Substitutions in a minibinder designed against a BON domain-containing protein

The binder covered a surface of helices, loops and short strands on a BON domain-containing protein from a Methylococcaceae bacterium, where aromatic and aliphatic side chains lay among charged ones. All structures were modeled, so every effect on binding described here is a prediction rather than a measurement.

Target sequence: MKKKTLRTVGLLSLLAMMLLGCATKKSFRESAYSAYGIADRRSAENAENDREIVETIYGDILSDSELKRFSHVNVTVYDGAVLLTGEVMNEAFKSKIVEAVRVVSHVKIVHDNLIVDYPSDNLSRANDRRLTQNIHQALMQIHTLPHFDPSLIRVVTEQGSVYLMGRVHRDEGLVVINVVRTEPDIRQLITVFDYID

Starting binder, with two helices and 85 residues: DDDDDDDDDDDDDDDEDFIELLEAAIRFIVAFSAFVRALLPYLRSVGDPDASPEARREFRKSLHFARFDLEEAENELLRAMYQFE

The two are predicted to dock like this:
């Protein structure tokens, strides 16, 4: 059962990436984003650096067998800012992760929002995904801001706590905060915006 | 009594990791499909000189949302893959 399960899951994941995405997504994404002029206030270099940061943290830091077993860590990166959310089993693991992330190439700042707790369960994670989707729907209703696009905001939800990242003007940040905080079932709202002005 | 039940705790963790990985893979597939569905109307509107600028802007907003959702699903799939290993 275990060996068959590991091979099956590995093959399914590989197939999902091959059939739907990895090579086509890279080439397709570049062509579509360039032709479409998608609202992204990062340079293309910084967007690629962010991707490399995510891969390095998951692949080189969070791949440690002890950290995997005793932690549930979500990594969000935007313009060199790293947001760490989720659960670690003790302060030693928390410190180990945060210190390792700080020295990853291109990282500018680390927002440590890890808590010492047992890993969240699947019901909590499903509720967090529901909250994230609800917040994205609310952001789609913002029509009062010139040059604002909902895709400028990264939304992360962990155990009902909502984190907002992005490179925004201060008036954009205020409108976003006011819209998001009216959504039900949010435990707290934390903004980690990079303000242009 | 028999202590073979202690090994079953590892099986429970593997099952949860497998389900999480499978769910992440499914969400990635769904998110990719949604991205393509948002992309196609936008590309048609760009190629149509008679297309409404208002409709093109709405297609573009839907495309940006679908892009962000796809990037989130990719990140969750990456995390689930490393957690399962």
């Amino acid at each position: 059962m275990k060996k068959k399960t590991l091979r099956t899951v590995g093959l399914l994941s590989l197939l999902a990436m091959m059939l739907l995405g990895c090579a086509t997504k890279k080439s397709f994404r570049e062509s579509a984003y360039s032709a479409y002029g998608i609202a992204d206030r990062r340079s293309a270099e910084n967007a690629e650096n962010d991707r490399e940061i995510v891969e390095t943290i998951y692949g080189d830091i969070l791949s440690d067998s002890e950290l995997k077993r005793f932690s549930h860590v979500n990594v969000t990166v935007y313009d060199g800012a790293v947001l760490l959310t989720g659960e670690v089993m003790n302060e030693a693991f928390k410190s180990k992760i945060v210190e390792a992330v700080r020295v990853v190439s291109h990282v500018k700042i680390v927002h440590d929002n890890l808590i010492v707790d047992y890993p969240s369960d699947n019901l909590s994670r499903a509720n967090d995904r529901r909250l994230t989707q609800n917040i994205h729907q609310a952001l789609m209703q913002i029509h009062t801001l010139p040059h604002f696009d909902p895709s400028l905001i990264r939304v992360v939800t962990e155990q009902g706590s909502v984190y907002l990242m992005g490179r925004v003007h201060r008036d954009e940040g205020l409108v976003v905060i006011n819209v998001v905080r009216t959504e039900p079932d949010i435990r707290q709202l934390i903004t980690v915006f990079d303000y242009i002005d | 009594d028999d202590d073979d039940d202690d090994d079953d705790d590892d099986d429970d963790d593997d099952d949860e990791d497998f389900i999480e990985l499978l769910e992440a893979a499914i969400r990635f597939i769904v998110a990719f499909s949604a991205f393509v569905r948002a992309l196609l109307p936008y590309l048609r509107s760009v190629g149509d000189p008679d297309a409404s600028p208002e409709a093109r802007r709405e297609f573009r907003k839907s495309l940006h949302f679908a892009r962000f959702d796809l990037e989130e699903a990719e990140n969750e799939l990456l995390r689930a893959m490393y957690q399962f290993e």

Each round made substitutions in the best binder so far, called the reference, and was compared with it.

Round 1 changed histidine 64 to asparagine and arginine 67 to alanine, both in the second helix, and ranked higher. His64 had rested against target Tyr36 and Ser151, whereas Asn64 hydrogen-bonded to target Asp149 and the backbone of Ala39. Ala67 kept contact with target Ile38 but lost Tyr33, and binder Glu71 gained a salt bridge to target Arg42. Smaller side chains may have fitted these loops better, although neither was tested alone. This design became the reference.

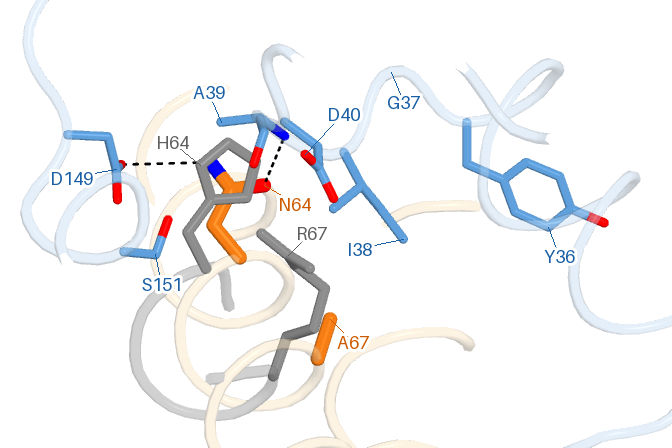
Histidine 64 to asparagine and arginine 67 to alanine near target Ile38, Ala39 and Asp149, with old side chains gray, new ones orange and target residues blue. The close-ups each come from a single predicted structure, whose polar contacts are dashed; the text counts only contacts that most of the models share.

In round 2, aspartate 7 to glycine and glycine 47 to glutamine were predicted to be neutral. Neither first-helix position touched the target consistently, before or after, and the reference stood.

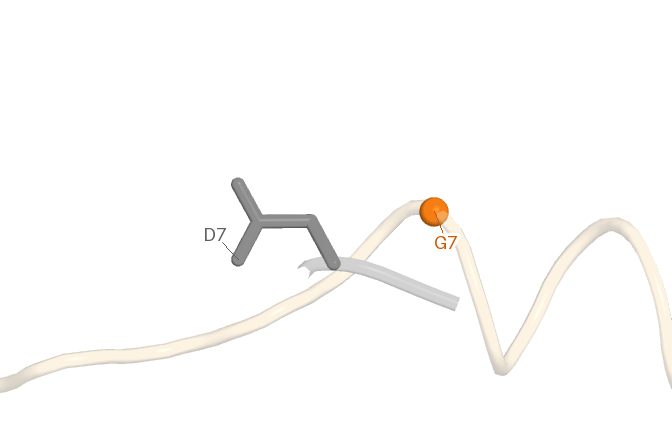
Aspartate 7 to glycine, with the old binder overlaid on the new pose and no target residue near enough to draw.

Round 3 combined asparagine 64 to alanine, tyrosine 82 to phenylalanine and glutamine 83 to tyrosine, and was inferior by the score. Alanine could not make the side-chain hydrogen bonds of Asn64, a plausible cost. At the end of the second helix, Phe82 kept target Tyr58 and reached Leu62 and Ser63, while Tyr83 traded a hydrogen bond to the backbone of target Lys68 for one to Val73. The binder also shifted, further obscuring the cause, and the variant was dropped.

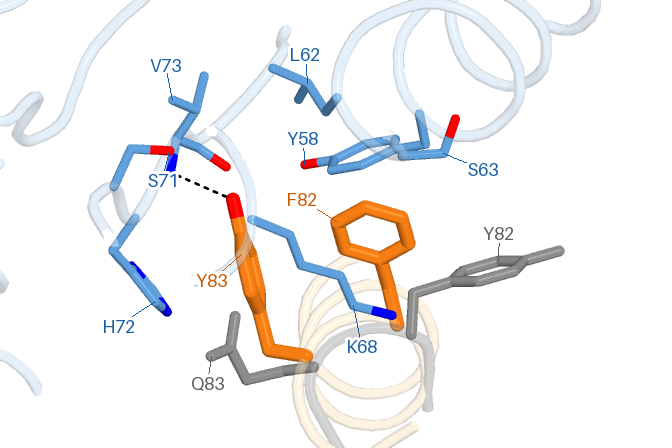
Tyrosine 82 to phenylalanine and glutamine 83 to tyrosine beside target Tyr58, Lys68 and His72.

With phenylalanine 35 to arginine and asparagine 75 to glutamate in round 4, computed binding went down sharply. Phe35, in the first helix, had lain against target Phe28; arginine gave up that aromatic contact and brought positive charge near target Arg29, probably causing repulsion. Glu75 only grazed target Val54, against which Asn75 had rested. Both were discarded.

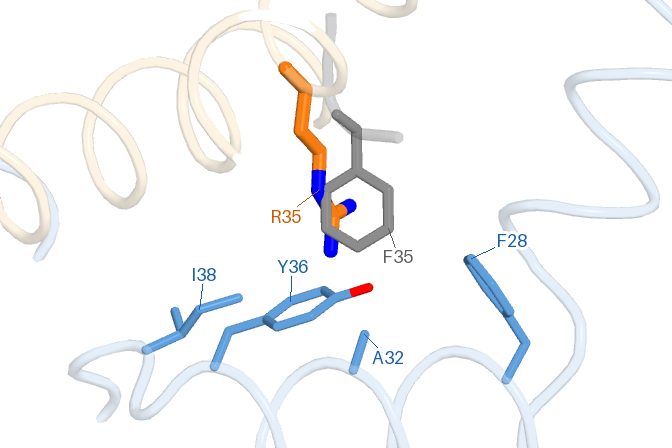
Phenylalanine 35 to arginine near target Phe28, Tyr36 and Ile38.

Round 5, asparagine 75 to aspartate with tyrosine 82 to histidine, ranked lower and was not kept. His82 preserved the contacts with target Tyr58 and Gly59, but Asp75 largely lost Val54. A carboxylate without a charged partner may have been poorly accommodated there.

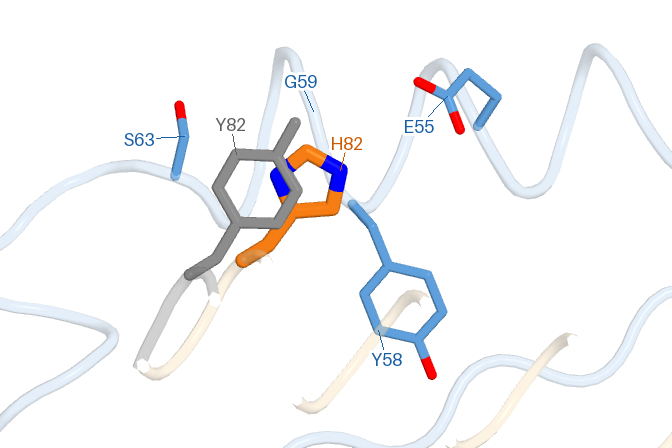
Tyrosine 82 to histidine beside target Glu55, Tyr58 and Gly59.

Phenylalanine 68 to leucine and glutamate 71 to proline left computed binding essentially unchanged in round 6. Midway along the second helix, Leu68 retained target His136 and Ser151, exchanging Arg154 for Met140 and Pro150. Pro71 forfeited salt bridges to target Arg42 and Arg154, and proline generally strains helices. A gain might have offset a loss, and the reference remained.

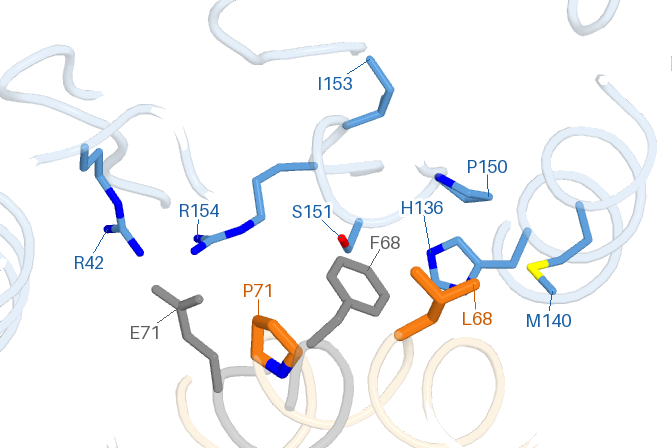
Phenylalanine 68 to leucine and glutamate 71 to proline among target Arg42, His136, Ser151 and Arg154.

In round 7, phenylalanine 18 to isoleucine and tyrosine 82 to leucine were predicted to be deleterious. Ile18 lost the first helix's contact with target Val9. Leu82 still touched target Tyr58 and Gly59, but its backbone no longer bonded to Lys68. The binder moved, and its Asn64 separated from target Ala39. Either lost ring could have mattered, and neither substitution was retained.

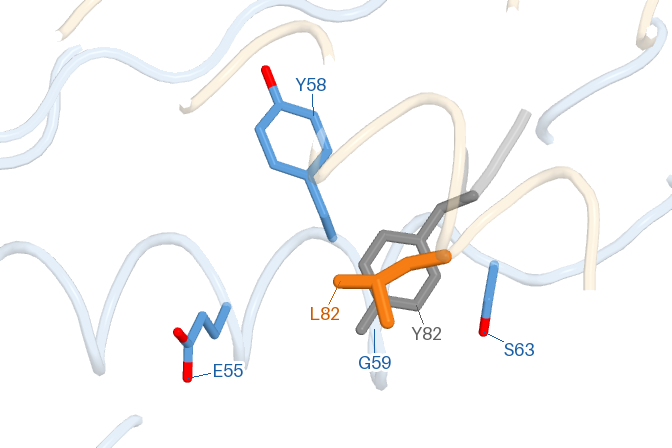
Tyrosine 82 to leucine next to target Tyr58 and Gly59.

Round 8 introduced serine 62 to asparagine, leucine 78 to isoleucine and tyrosine 82 to histidine, and was superior by the score. Position 62 had no lasting target contact either way. Leu78 had touched target Leu20 and Glu55, whereas branched Ile78 sat against Val54, Glu55 and Tyr58 on one helix. His82 added a hydrogen bond to target Glu55 that it had lacked in round 5, suggesting dependence on its neighbors. All three entered the new reference.

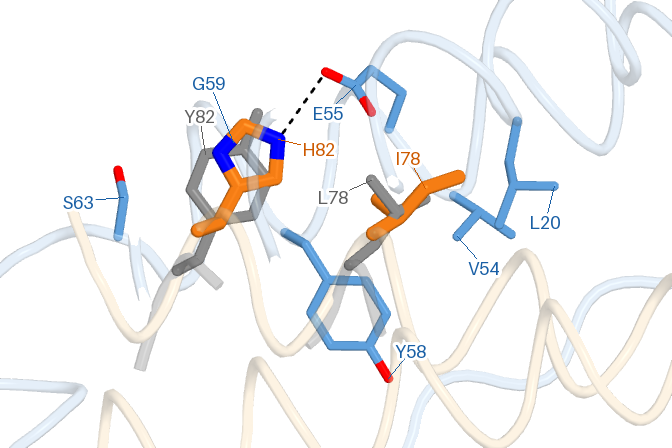
Leucine 78 to isoleucine and tyrosine 82 to histidine against target Val54, Glu55 and Tyr58.

Round 9 paired lysine 61 to arginine with histidine 82 to tyrosine and ranked about level. Arg61, early in the second helix, kept the hydrogen bond to the backbone of target Met140 and swapped one to His143 for one to the Ile142 backbone. Tyr82 lost the bond to target Glu55, which thus appeared dispensable. The reference was unchanged.

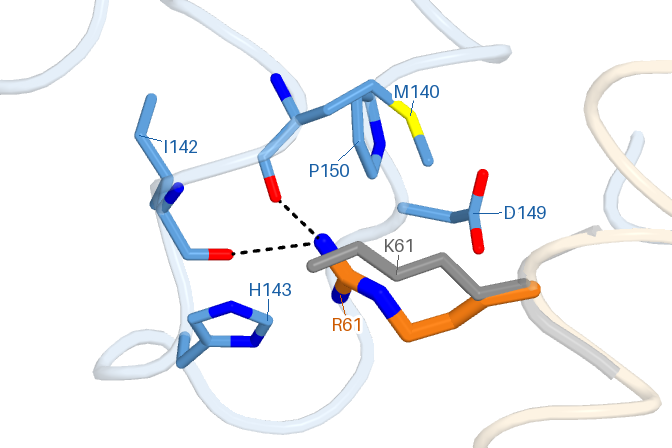
Lysine 61 to arginine near target Met140, Ile142 and His143.

Computed binding went up in round 10, with phenylalanine 32 to methionine and phenylalanine 68 to leucine. Met32, in the first helix, lost contact with target Phe28, and Leu68 kept target Ser151 and Arg154 but left His136. These losses did not explain the gain, though the binder shifted and may have settled better with less bulk. The pair was carried forward.

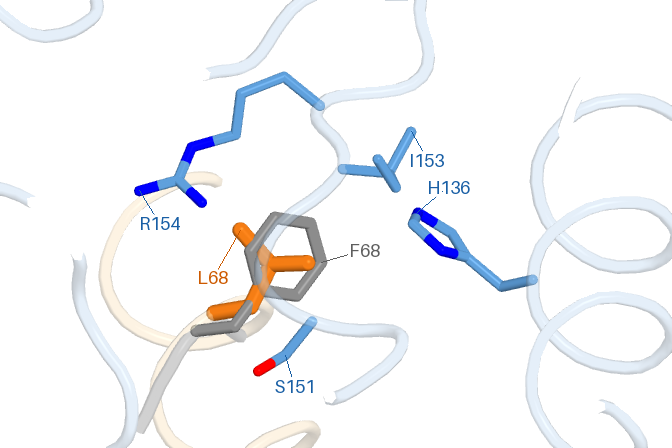
Phenylalanine 68 to leucine near target His136, Ser151 and Arg154.

In round 11, phenylalanine 65 to methionine and glutamate 85 to alanine made no clear difference to the ranking. Flexible Met65 covered target His136 and Met140, as the ring had, and reached Pro150 and Ser151. The terminal residue bonded to target Lys68 through its backbone, which alanine preserved. Neither was adopted.

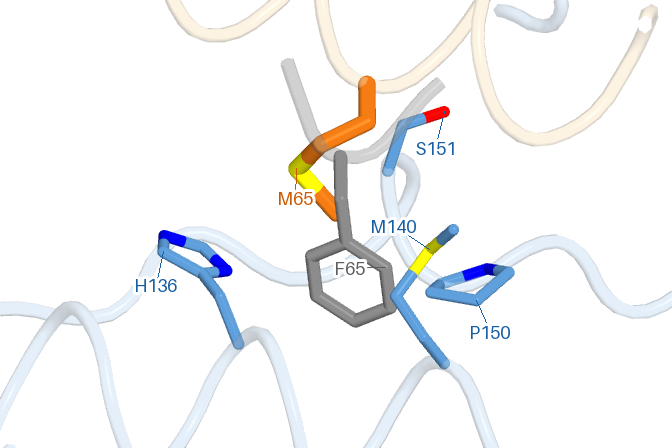
Phenylalanine 65 to methionine against target His136, Met140 and Pro150.

Round 12 revisited aspartate 7 to glycine and lysine 61 to arginine, with a neutral prediction. Position 7 remained away from the interface, and Arg61 again bonded to the backbone of target Met140 and Ile142. Either long basic side chain apparently served, and the reference kept lysine.

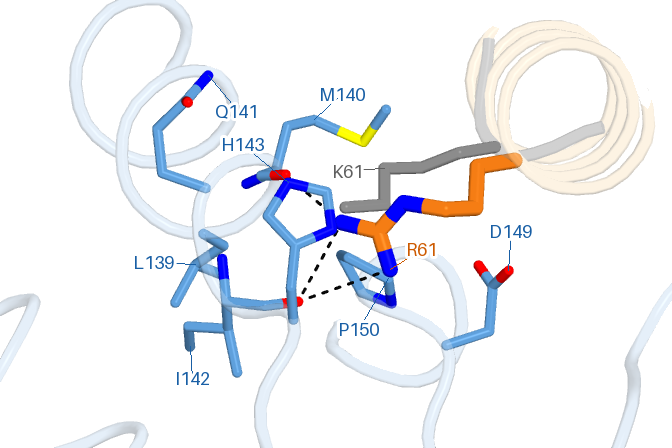
Lysine 61 to arginine alongside target Met140, Ile142 and Pro150.

Leucine 68 to phenylalanine with glutamate 74 to arginine ranked lower in round 13. Phe68 regained target His136. Arg74 replaced a salt bridge to target Arg29 with one to Glu55, but also lay against positively charged Arg51, and the binder shifted. The result was consistent with a preference for Leu68, although the charge reversal could equally have been responsible. Both were rejected.

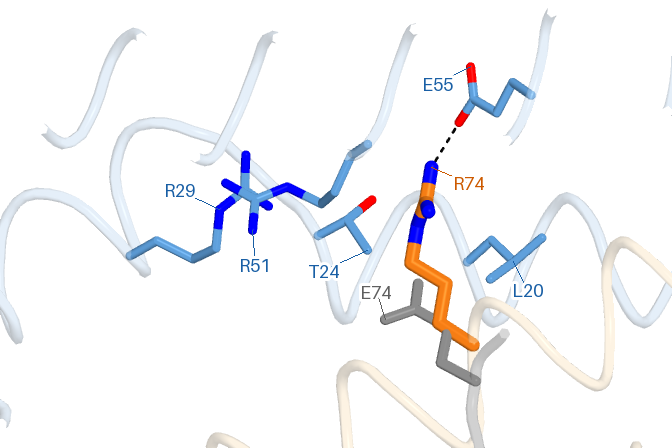
Glutamate 74 to arginine among target Arg29, Arg51 and Glu55.

Round 14, aspartate 13 to glutamate with asparagine 75 to aspartate, was neither superior nor inferior by the score. The longer Glu13, in the first helix, formed a new salt bridge to target Arg69. Unlike in round 5, Asp75 kept target Val54 and paired with Arg51, which may have made its charge tolerable. The reference stayed.

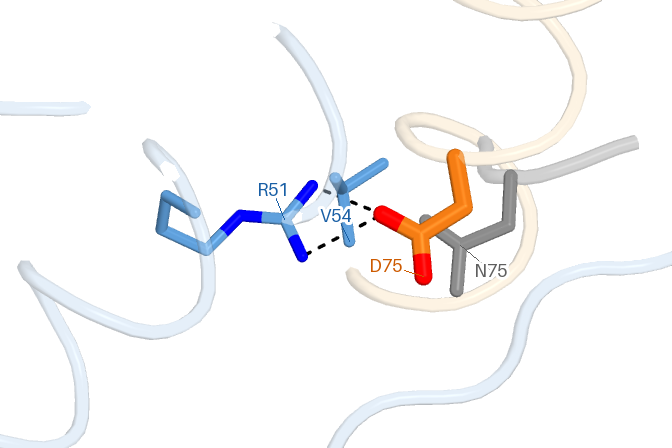
Asparagine 75 to aspartate beside target Arg51 and Val54.

In round 15, glutamate 74 to serine and glutamate 85 to tyrosine were predicted to be neutral and were not kept. Ser74 lost the salt bridge to target Arg29, and Tyr85 merely brushed target Lys68 as the binder shifted. Neither original interaction seemed essential.

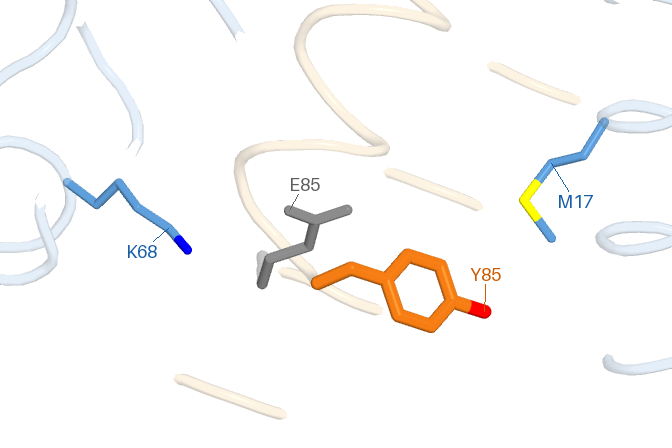
Glutamate 85 to tyrosine near target Met17 and Lys68.

The best design overall came from round 10 and ranked far above the start, with a confidently predicted interface. It carried Met32, Asn62, Asn64, Ala67, Leu68, Ile78 and His82.

Final sequence: DDDDDDDDDDDDDDDEDFIELLEAAIRFIVAMSAFVRALLPYLRSVGDPDASPEARREFRKNLNFAALDLEEAENELIRAMHQFE

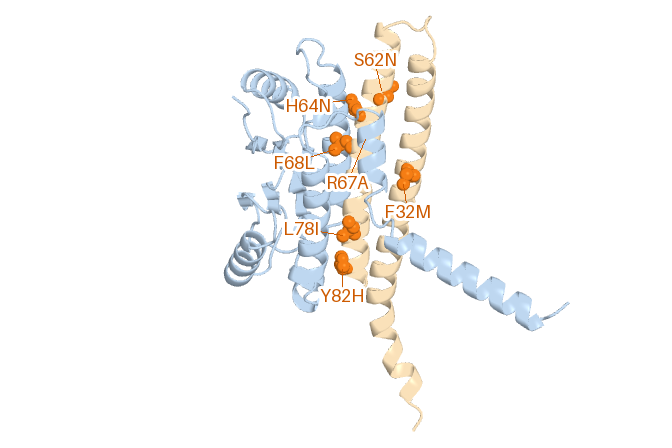
The final complex, with the target pale blue, the binder pale orange and side chains that differ from the start shown as orange spheres.

The predictions favored an interface carried mainly by the binder's second helix, although substitutions were always tested in combination. They favored a small hydrogen-bonding side chain at 64 for target Ala39 and Asp149, alanine at 67 against target Ile38, and leucine at 68 beside target Ser151 and Arg154. Further along, they favored isoleucine at 78 against target Val54 and Tyr58, with histidine or tyrosine at 82. Near target Met140, lysine or arginine suited position 61, and phenylalanine or methionine suited 65. Added salt bridges did not reliably raise the ranking. The predictions argued against positive charge at 35 or 74 near target arginines, an unpaired acid at 75, and giving up the hydrogen bonds at 64.